# Editing a minibinder against FliW

The target is the flagellar assembly factor FliW from Bacilli.

Target sequence: MLVKTKYFDEMEIDERKIITFGSGLPGFLEERQFIVLDIPGNNLLQILQSIHTPSLAFFVTNPHYFYDDYEFSLDEHIVESLEIIDEKDVVILSIMTMKEPFHLSTINLQAPLIINSNKKYGKQFILNDEKYSMKATISFPTTEKRGE

Starting binder: SNMKAQLYFIALLFLAMVVIEFIKENKMSEEHKKKLKEIYAEAQKLMSKLMNGEELSEEEEKRIDELEEEFRKVKEKVKEEAQ

Here is the predicted structure of the unmutated complex.
């Protein structure tokens, strides 16, 4: 099917890759169908694109790229609602808040996206652990800011 | 390293995107528009180097910060002139 995208114009997509967020996303409760798009030349970030609203897309990342110790338990309710049978089918993505300048950009570690990659169901889940920030940094440890 | 290059690529990509969006959403002088298009073109050139597997020099890395600052200054001037 053809999908109008925010950043890549019109793209041919495989309908089997569409992820259904049955409860939508926070702030976008009527937006339920999304696809994960690759960014050419980049393996750290992807685009979560609305199928129906071309202007609605989010930068997402695997939080483990930036926070190696990032982990949490899934509630039985979430496991059941997403029909997760095998842990290997679970994909975790974190939404980024992109800012200008880029160093001010943040990762929402408090509210990951939980995706059943086999069933193509997704849900944003709010963690109860205070150590996970909604606005975690993506600093470059060897940059000039280390020297302040 | 590969992770540092990937992060620079994203920074440049986002800069290019917000520059184009700003041009589309704001009325401005041809002088300001030309400056924004130059920022966009330079960001694309640096992205092209990274896509070809090249590393950026320290001067090129500093240039990313400078492009972001140049954009910020143009945005402020355009908004001031619109008031």
């Amino acid at each position: 099917m053809l999908v109008k995208t925010k950043y890549f114009d019109e793209m041919e997509i495989d309908e089997r890759k569409i992820i259904t967020f049955g409860s939508g996303l926070p702030g976008f409760l009527e937006e339920r169908q999304f696809i994960v798009l690759d960014i050419p030349g980049n393996n750290l970030l992807q685009i979560l694109q609305s199928i129906h609203t071309p202007s609605l897309a989010f930068f997402v990342t695997n939080p483990h790229y930036f926070y190696d110790d990032y982990e949490f338990s899934l509630d039985e309710h979430i496991v059941e609602s997403l029909e997760i049978i095998d842990e290997k089918d679970v994909v975790i993505l974190s939404i980024m808040t992109m800012k200008e300048p880029f160093h001010l950009s943040t990762i929402n570690l408090q509210a990951p996206l939980i995706i059943n990659s086999n069933k193509k169901y997704g849900k944003q889940f709010i963690l109860n652990d205070e150590k996970y920030s909604m606005k975690a940094t993506i600093s470059f440890p060897t940059t000039e800011k280390r020297g302040e | 390293s590969n992770m540092k290059a990937q992060l620079y690529f994203i920074a440049l990509l986002f800069l290019a995107m917000v520059v184009i969006e700003f041009i589309k959403e704001n009325k401005m002088s041809e002088e300001h528009k030309k400056k924004l298009k130059e920022i966009y073109a330079e960001a694309q050139k640096l992205m092209s180097k990274l896509m070809n597997g090249e590393e950026l020099s320290e001067e090129e890395e500093k240039r990313i910060d400078e492009l972001e600052e140049e954009f910020r200054k143009v945005k402020e001037k355009v908004k001031e002139e619109a008031q």

All structures and binding effects here are computed rather than measured, and they could be mistaken.

## Round 1

Y8->N + A11->Y alters the binder's first helix, where Y8 rests on the target's F140 and A11 on its F102. Modelled with the target, the variant is seemingly a far weaker binder, and we keep the starting design as the template. No reliable pose emerges. Losing the ring at 8 or crowding position 11 could each be responsible.

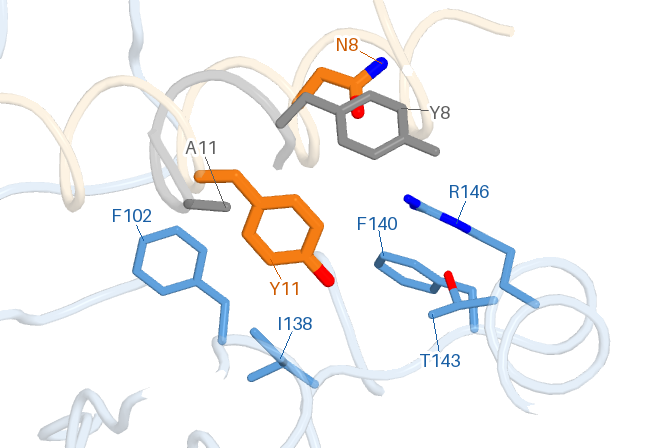
Y8->N + A11->Y near the target's F102 and F140, with old side chains gray, new ones orange and target residues blue. Throughout, dashed lines are the polar contacts of just the one model drawn; only those that persist from model to model count as bonds in the text.

## Round 2

M3->F replaces a methionine lying against the target's L44, Y65 and F66. From what the model says, it likely enhances binding, and the variant becomes the template. F3 keeps the same partners, and the binder's I10 now reaches L44 too. A rigid ring probably suits this aromatic patch better than a flexible chain.

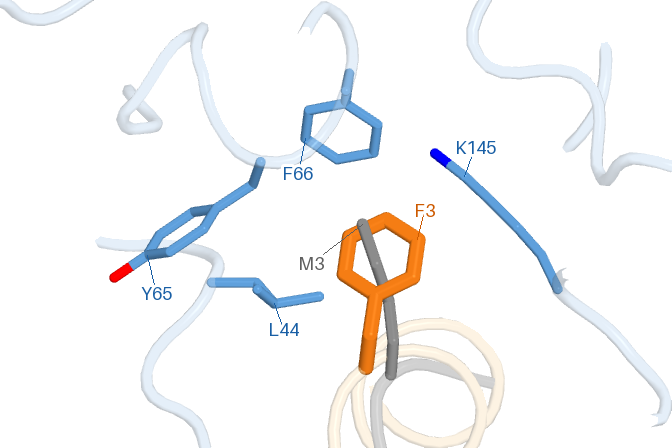
M3->F with the target's L44, Y65 and F66.

## Round 3

F3->W enlarges the ring on that same patch. Predicted binding goes down, so F3 stays. Tryptophan keeps those neighbours and adds the target's P141, but the binder's Y8 comes off F140. The extra bulk may nudge the helix out of position.

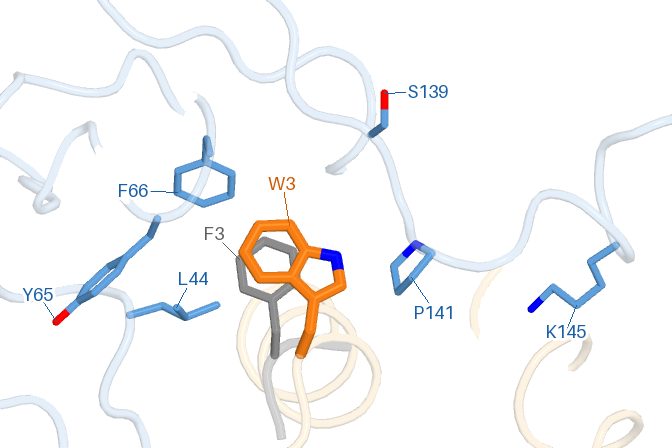
F3->W with the target's L44, Y65, F66 and P141.

## Round 4

F3->I swaps the ring on the target's L44, Y65 and F66 for a branched aliphatic group. As far as predicted binding goes, this is severely detrimental, and we drop it. I3 only grazes L44 and Y65 and misses F66. Hydrophobicity alone seems insufficient without the reach of methionine or phenylalanine.

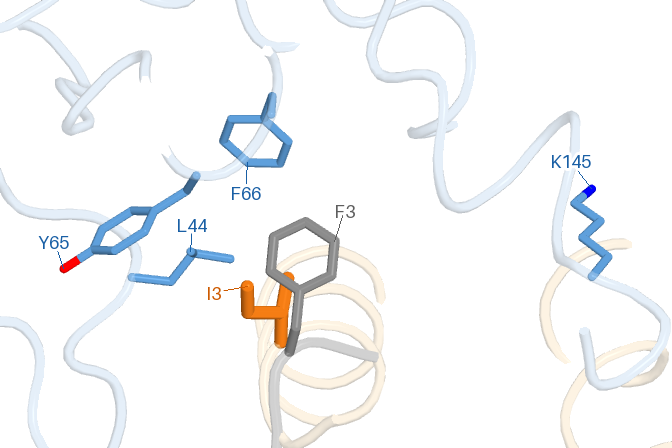
F3->I with the target's L44, Y65 and F66.

## Round 5

F14->M removes a first-helix ring lying along the target's M98, K99 and E100. The edit makes for a worse predicted binder, and the template stands. M14 holds only M98, while the binder's I10 loses L44 and its E68 loses a hydrogen bond to the F102 backbone. A broad ring apparently covers this loop better and steadies nearby contacts.

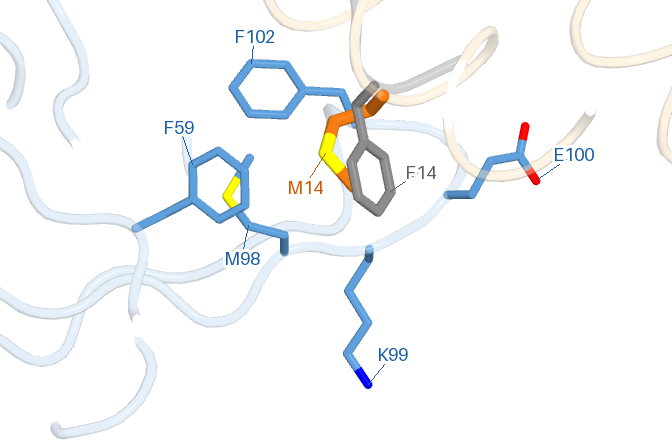
F14->M with the target's M98, K99 and E100.

## Round 6

F3->T + L13->I changes the ring on the target's L44, Y65 and F66, along with a leucine that just brushes its I39. The modelled variant looks far weaker and is set aside. It has no convincing pose. Round 4 makes the short threonine my main suspect, though L13->I may contribute.

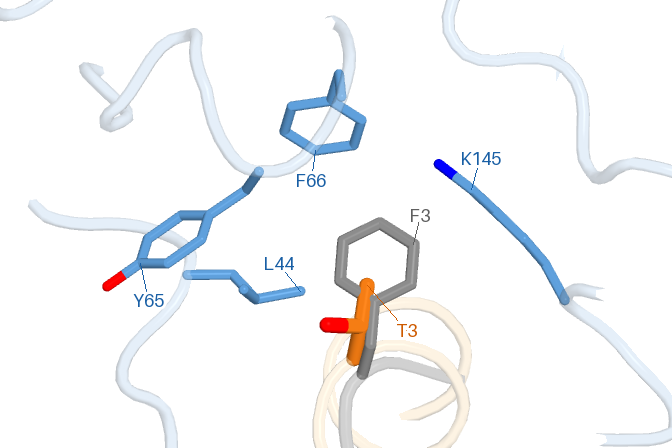
F3->T near the target's L44, Y65 and F66, with the variant laid onto the earlier design's pose.

## Round 7

M17->I edits a first-helix residue that sits against the target's Y7. The model says it likely strengthens binding, and we carry it forward. I17 still meets Y7, while the binder's I10 gains M98 and its F14 gains F59. The compact side chain may let the helix settle more snugly, even though the binder's E68 now lies near the like-charged E100.

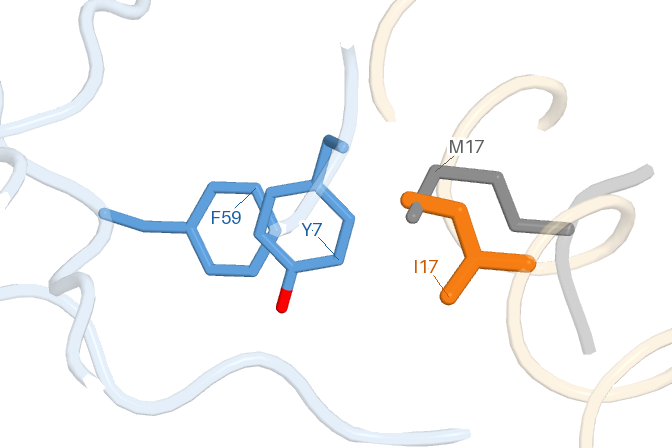
M17->I with the target's Y7 and F59.

## Round 8

E68->I moves us to the third helix. This glutamate lies near the target's E100, rests on P101 and hydrogen-bonds to the backbone of F102. Predicted binding falls, and E68 stays.

Isoleucine keeps P101 but cannot make the hydrogen bond. New contacts appear with the target's F140, P141 and T143, while the first helix loses some with F59, M98 and F102. The backbone bond seems worth more than relief from charge repulsion.

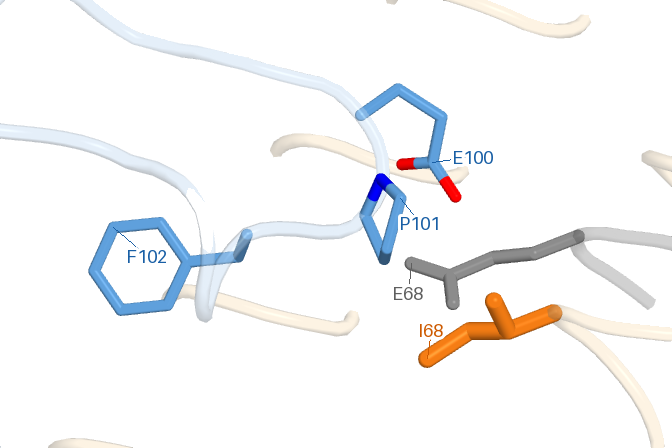
E68->I with the target's E100, P101 and F102.

## Round 9

K75->R changes the third-helix residue that forms a salt bridge with the target's E100. For predicted binding it is about neutral, so the template keeps lysine. Arginine makes the same bridge, and although the binder's I10 slips off M98, either cation appears to serve.

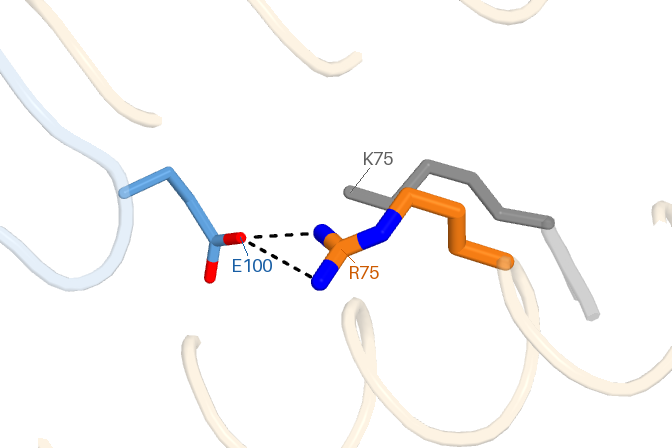
K75->R with the target's E100.

## Round 10

F9->Y + E68->Q modifies a ring on the target's N42 and the glutamate bonded to its F102 backbone. Together they make a worse binder in the model, and neither is kept. Y9 stays on N42. Q68 lies against E100 and P101 without the backbone bond, and the binder's K75 loses its salt bridge. That echoes round 8, but the two edits cannot be separated here.

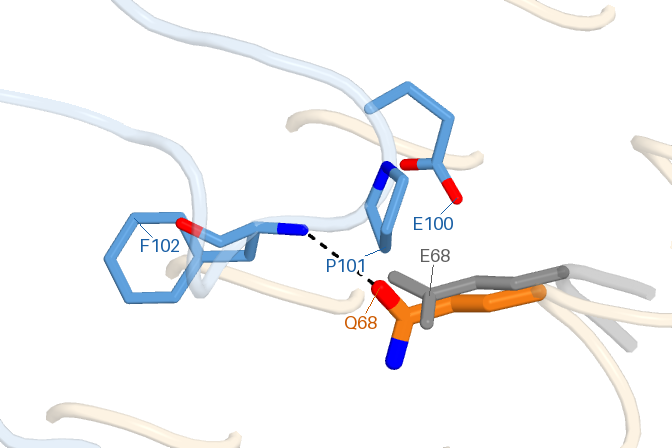
E68->Q with the target's E100, P101 and F102.

## Round 11

A11->I + K75->Q replaces the alanine on the target's F102 and the lysine paired with its E100. The modelled variant seems about as good a binder as the template, which stays. I11 touches both F102 and F140, whereas Q75 finds no lasting partner. Added packing may offset the lost salt bridge, or neither may matter much.

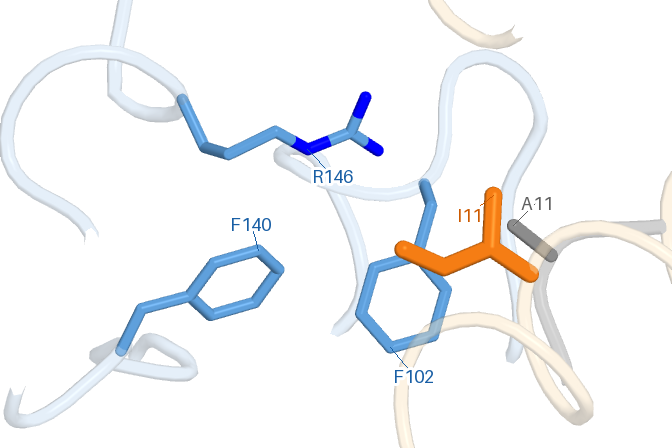
A11->I with the target's F102 and F140.

## Round 12

F3->H changes the ring that, in this template, contacts the target's L44, Y65, F66 and P141. The model points to much diminished binding, and F3 remains. H3 leaves all of those partners and touches F140 instead. A smaller, more polar ring is presumably a poor match for this hydrophobic patch.

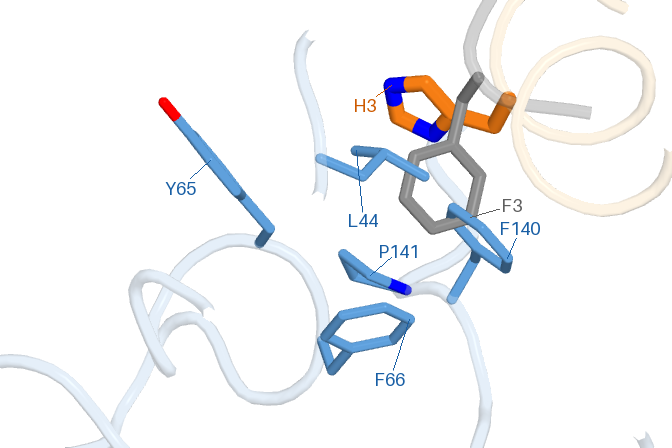
F3->H with the target's L44, Y65, F66, F140 and P141.

## Round 13

Q6->N shortens a first-helix residue that hydrogen-bonds along the target's N42, N43 and L44 loop. Predicted binding moves downward, so we retain Q6. Asparagine adds a bond to N42 but loses the one to the L44 backbone, and the binder's I10 and F14 let go of M98 and F59. The shorter amide may have to shift the helix to reach the loop.

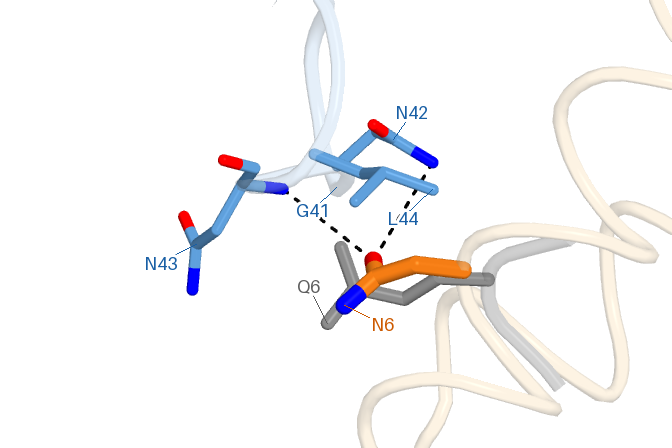
Q6->N with the target's N42, N43 and L44.

## Round 14

I10->M + F14->Y changes residues a turn apart. I10 touches the target's N42, L44, L45, M98 and F102, while F14 covers F59 and M98 through E100. For predicted binding the pair is beneficial, and both enter the template.

M10 trades N42 and M98 for F66 and M96, suggesting that its longer chain reaches further into the hydrophobic surface. Y14 keeps the ring's contacts and adds a hydrogen bond to the M98 backbone. Either edit could account for the gain.

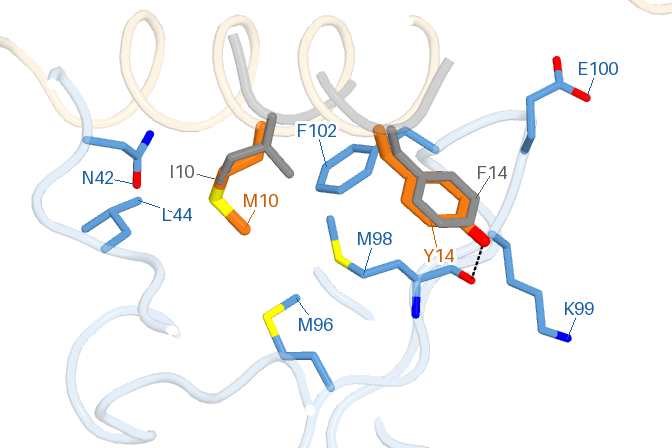
I10->M + F14->Y with the target's L44, M96, M98, K99, E100 and F102.

## Round 15

K75->R is tried on the updated template, where lysine still pairs with the target's E100. It leaves the predicted binder essentially unchanged and is not adopted. The salt bridge persists, and the binder's M10 loses F66 at little apparent cost.

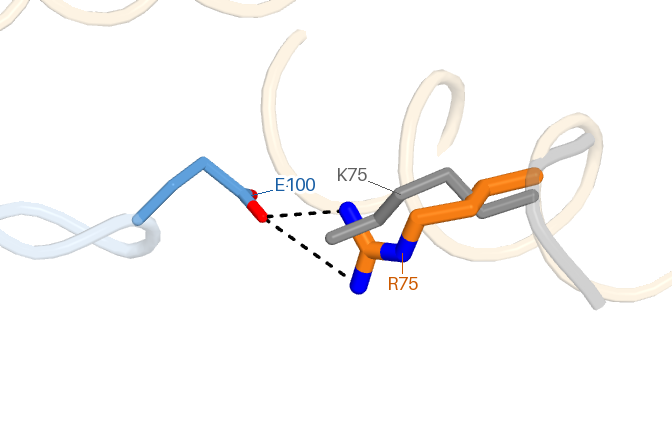
K75->R beside the target's E100.

## Round 16

L7->P + F9->V replaces a leucine against the target's F66, F140 and P141, and a ring against its G41 and N42. The modelled variant appears to bind far more weakly, and we discard it. It cannot be placed with confidence. Proline lacks a backbone NH and probably disrupts the main binding helix, though losing the ring may hurt too.

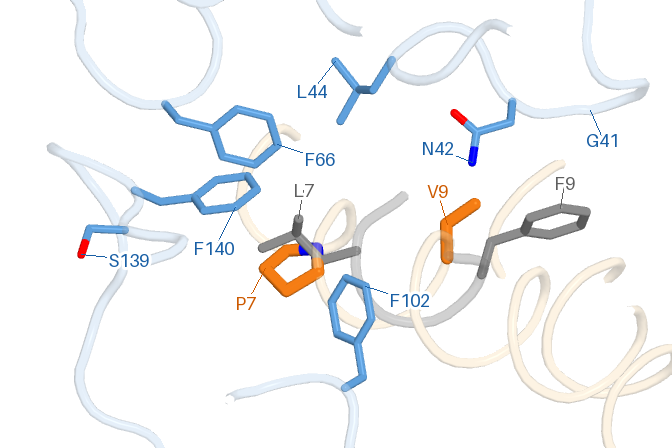
L7->P + F9->V near the target's G41, N42, F66 and F140.

## Round 17

L15->Y enlarges a first-helix residue that only skims the target's E100. According to the model, binding likely drops sharply, so L15 stays. Y15 reaches F102 and bonds to its backbone, but the binder's Y8 loses F140, and its Y14 and V18 lose E100. The ring seems to gain its contact by prying the helix away from others.

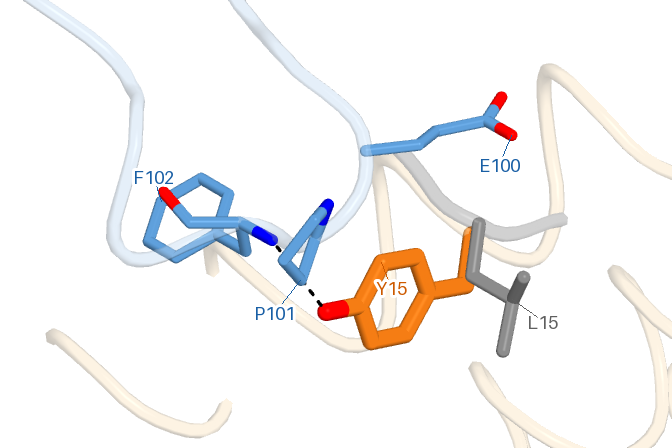
L15->Y with the target's E100, P101 and F102.

## Round 18

V18->L lengthens a first-helix side chain resting on the target's E100. Predicted binding shows no clear movement, and V18 is retained. L18 still meets E100, while the binder's Y14 loses that contact and its M10 loses F66. Extra size here seems to buy nothing.

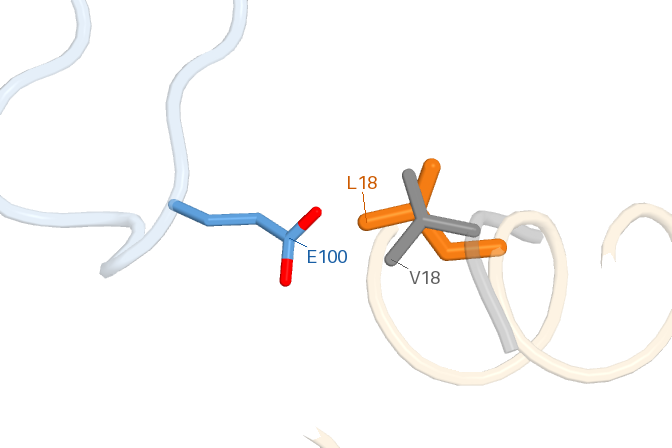
V18->L with the target's E100.

## What FliW wants from a binder

The best design carries M3->F + I10->M + F14->Y + M17->I. It has a confidently modelled interface and is predicted to bind far better than the starting design.

Final binder: SNFKAQLYFMALLYLAIVVIEFIKENKMSEEHKKKLKEIYAEAQKLMSKLMNGEELSEEEEKRIDELEEEFRKVKEKVKEEAQ

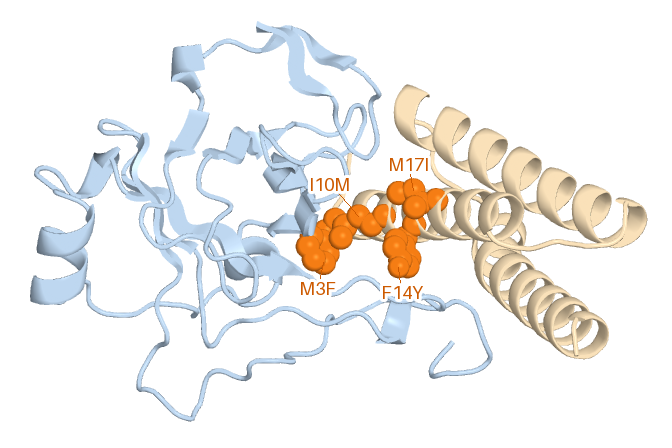
The final complex, with the target pale blue, the binder pale orange and side chains that differ from the start as orange spheres.

The predictions favor an intact first helix with closely fitted hydrophobic side chains. Binder position 3 prefers phenylalanine against the target's L44, Y65 and F66, with larger, shorter and more polar residues all faring worse. Position 14 prefers an aromatic ring along the target's M98 through E100, and tyrosine there does well together with methionine at 10. Isoleucine at 17 suits the target's Y7. The binder's L7, Y8 and A11 cover the target's F140 and F102 region, though they were edited only in pairs with other changes.

Among the binder's polar residues, the predictions favor glutamine at 6 for the target's N42 loop and glutamate at 68 for its F102 backbone. Position 75 accepts lysine or arginine, and 18 accepts valine or leucine. They argue against a bulky ring at 15 and, less cleanly, proline in the first helix. A new contact tends not to pay when it displaces those already holding the helix.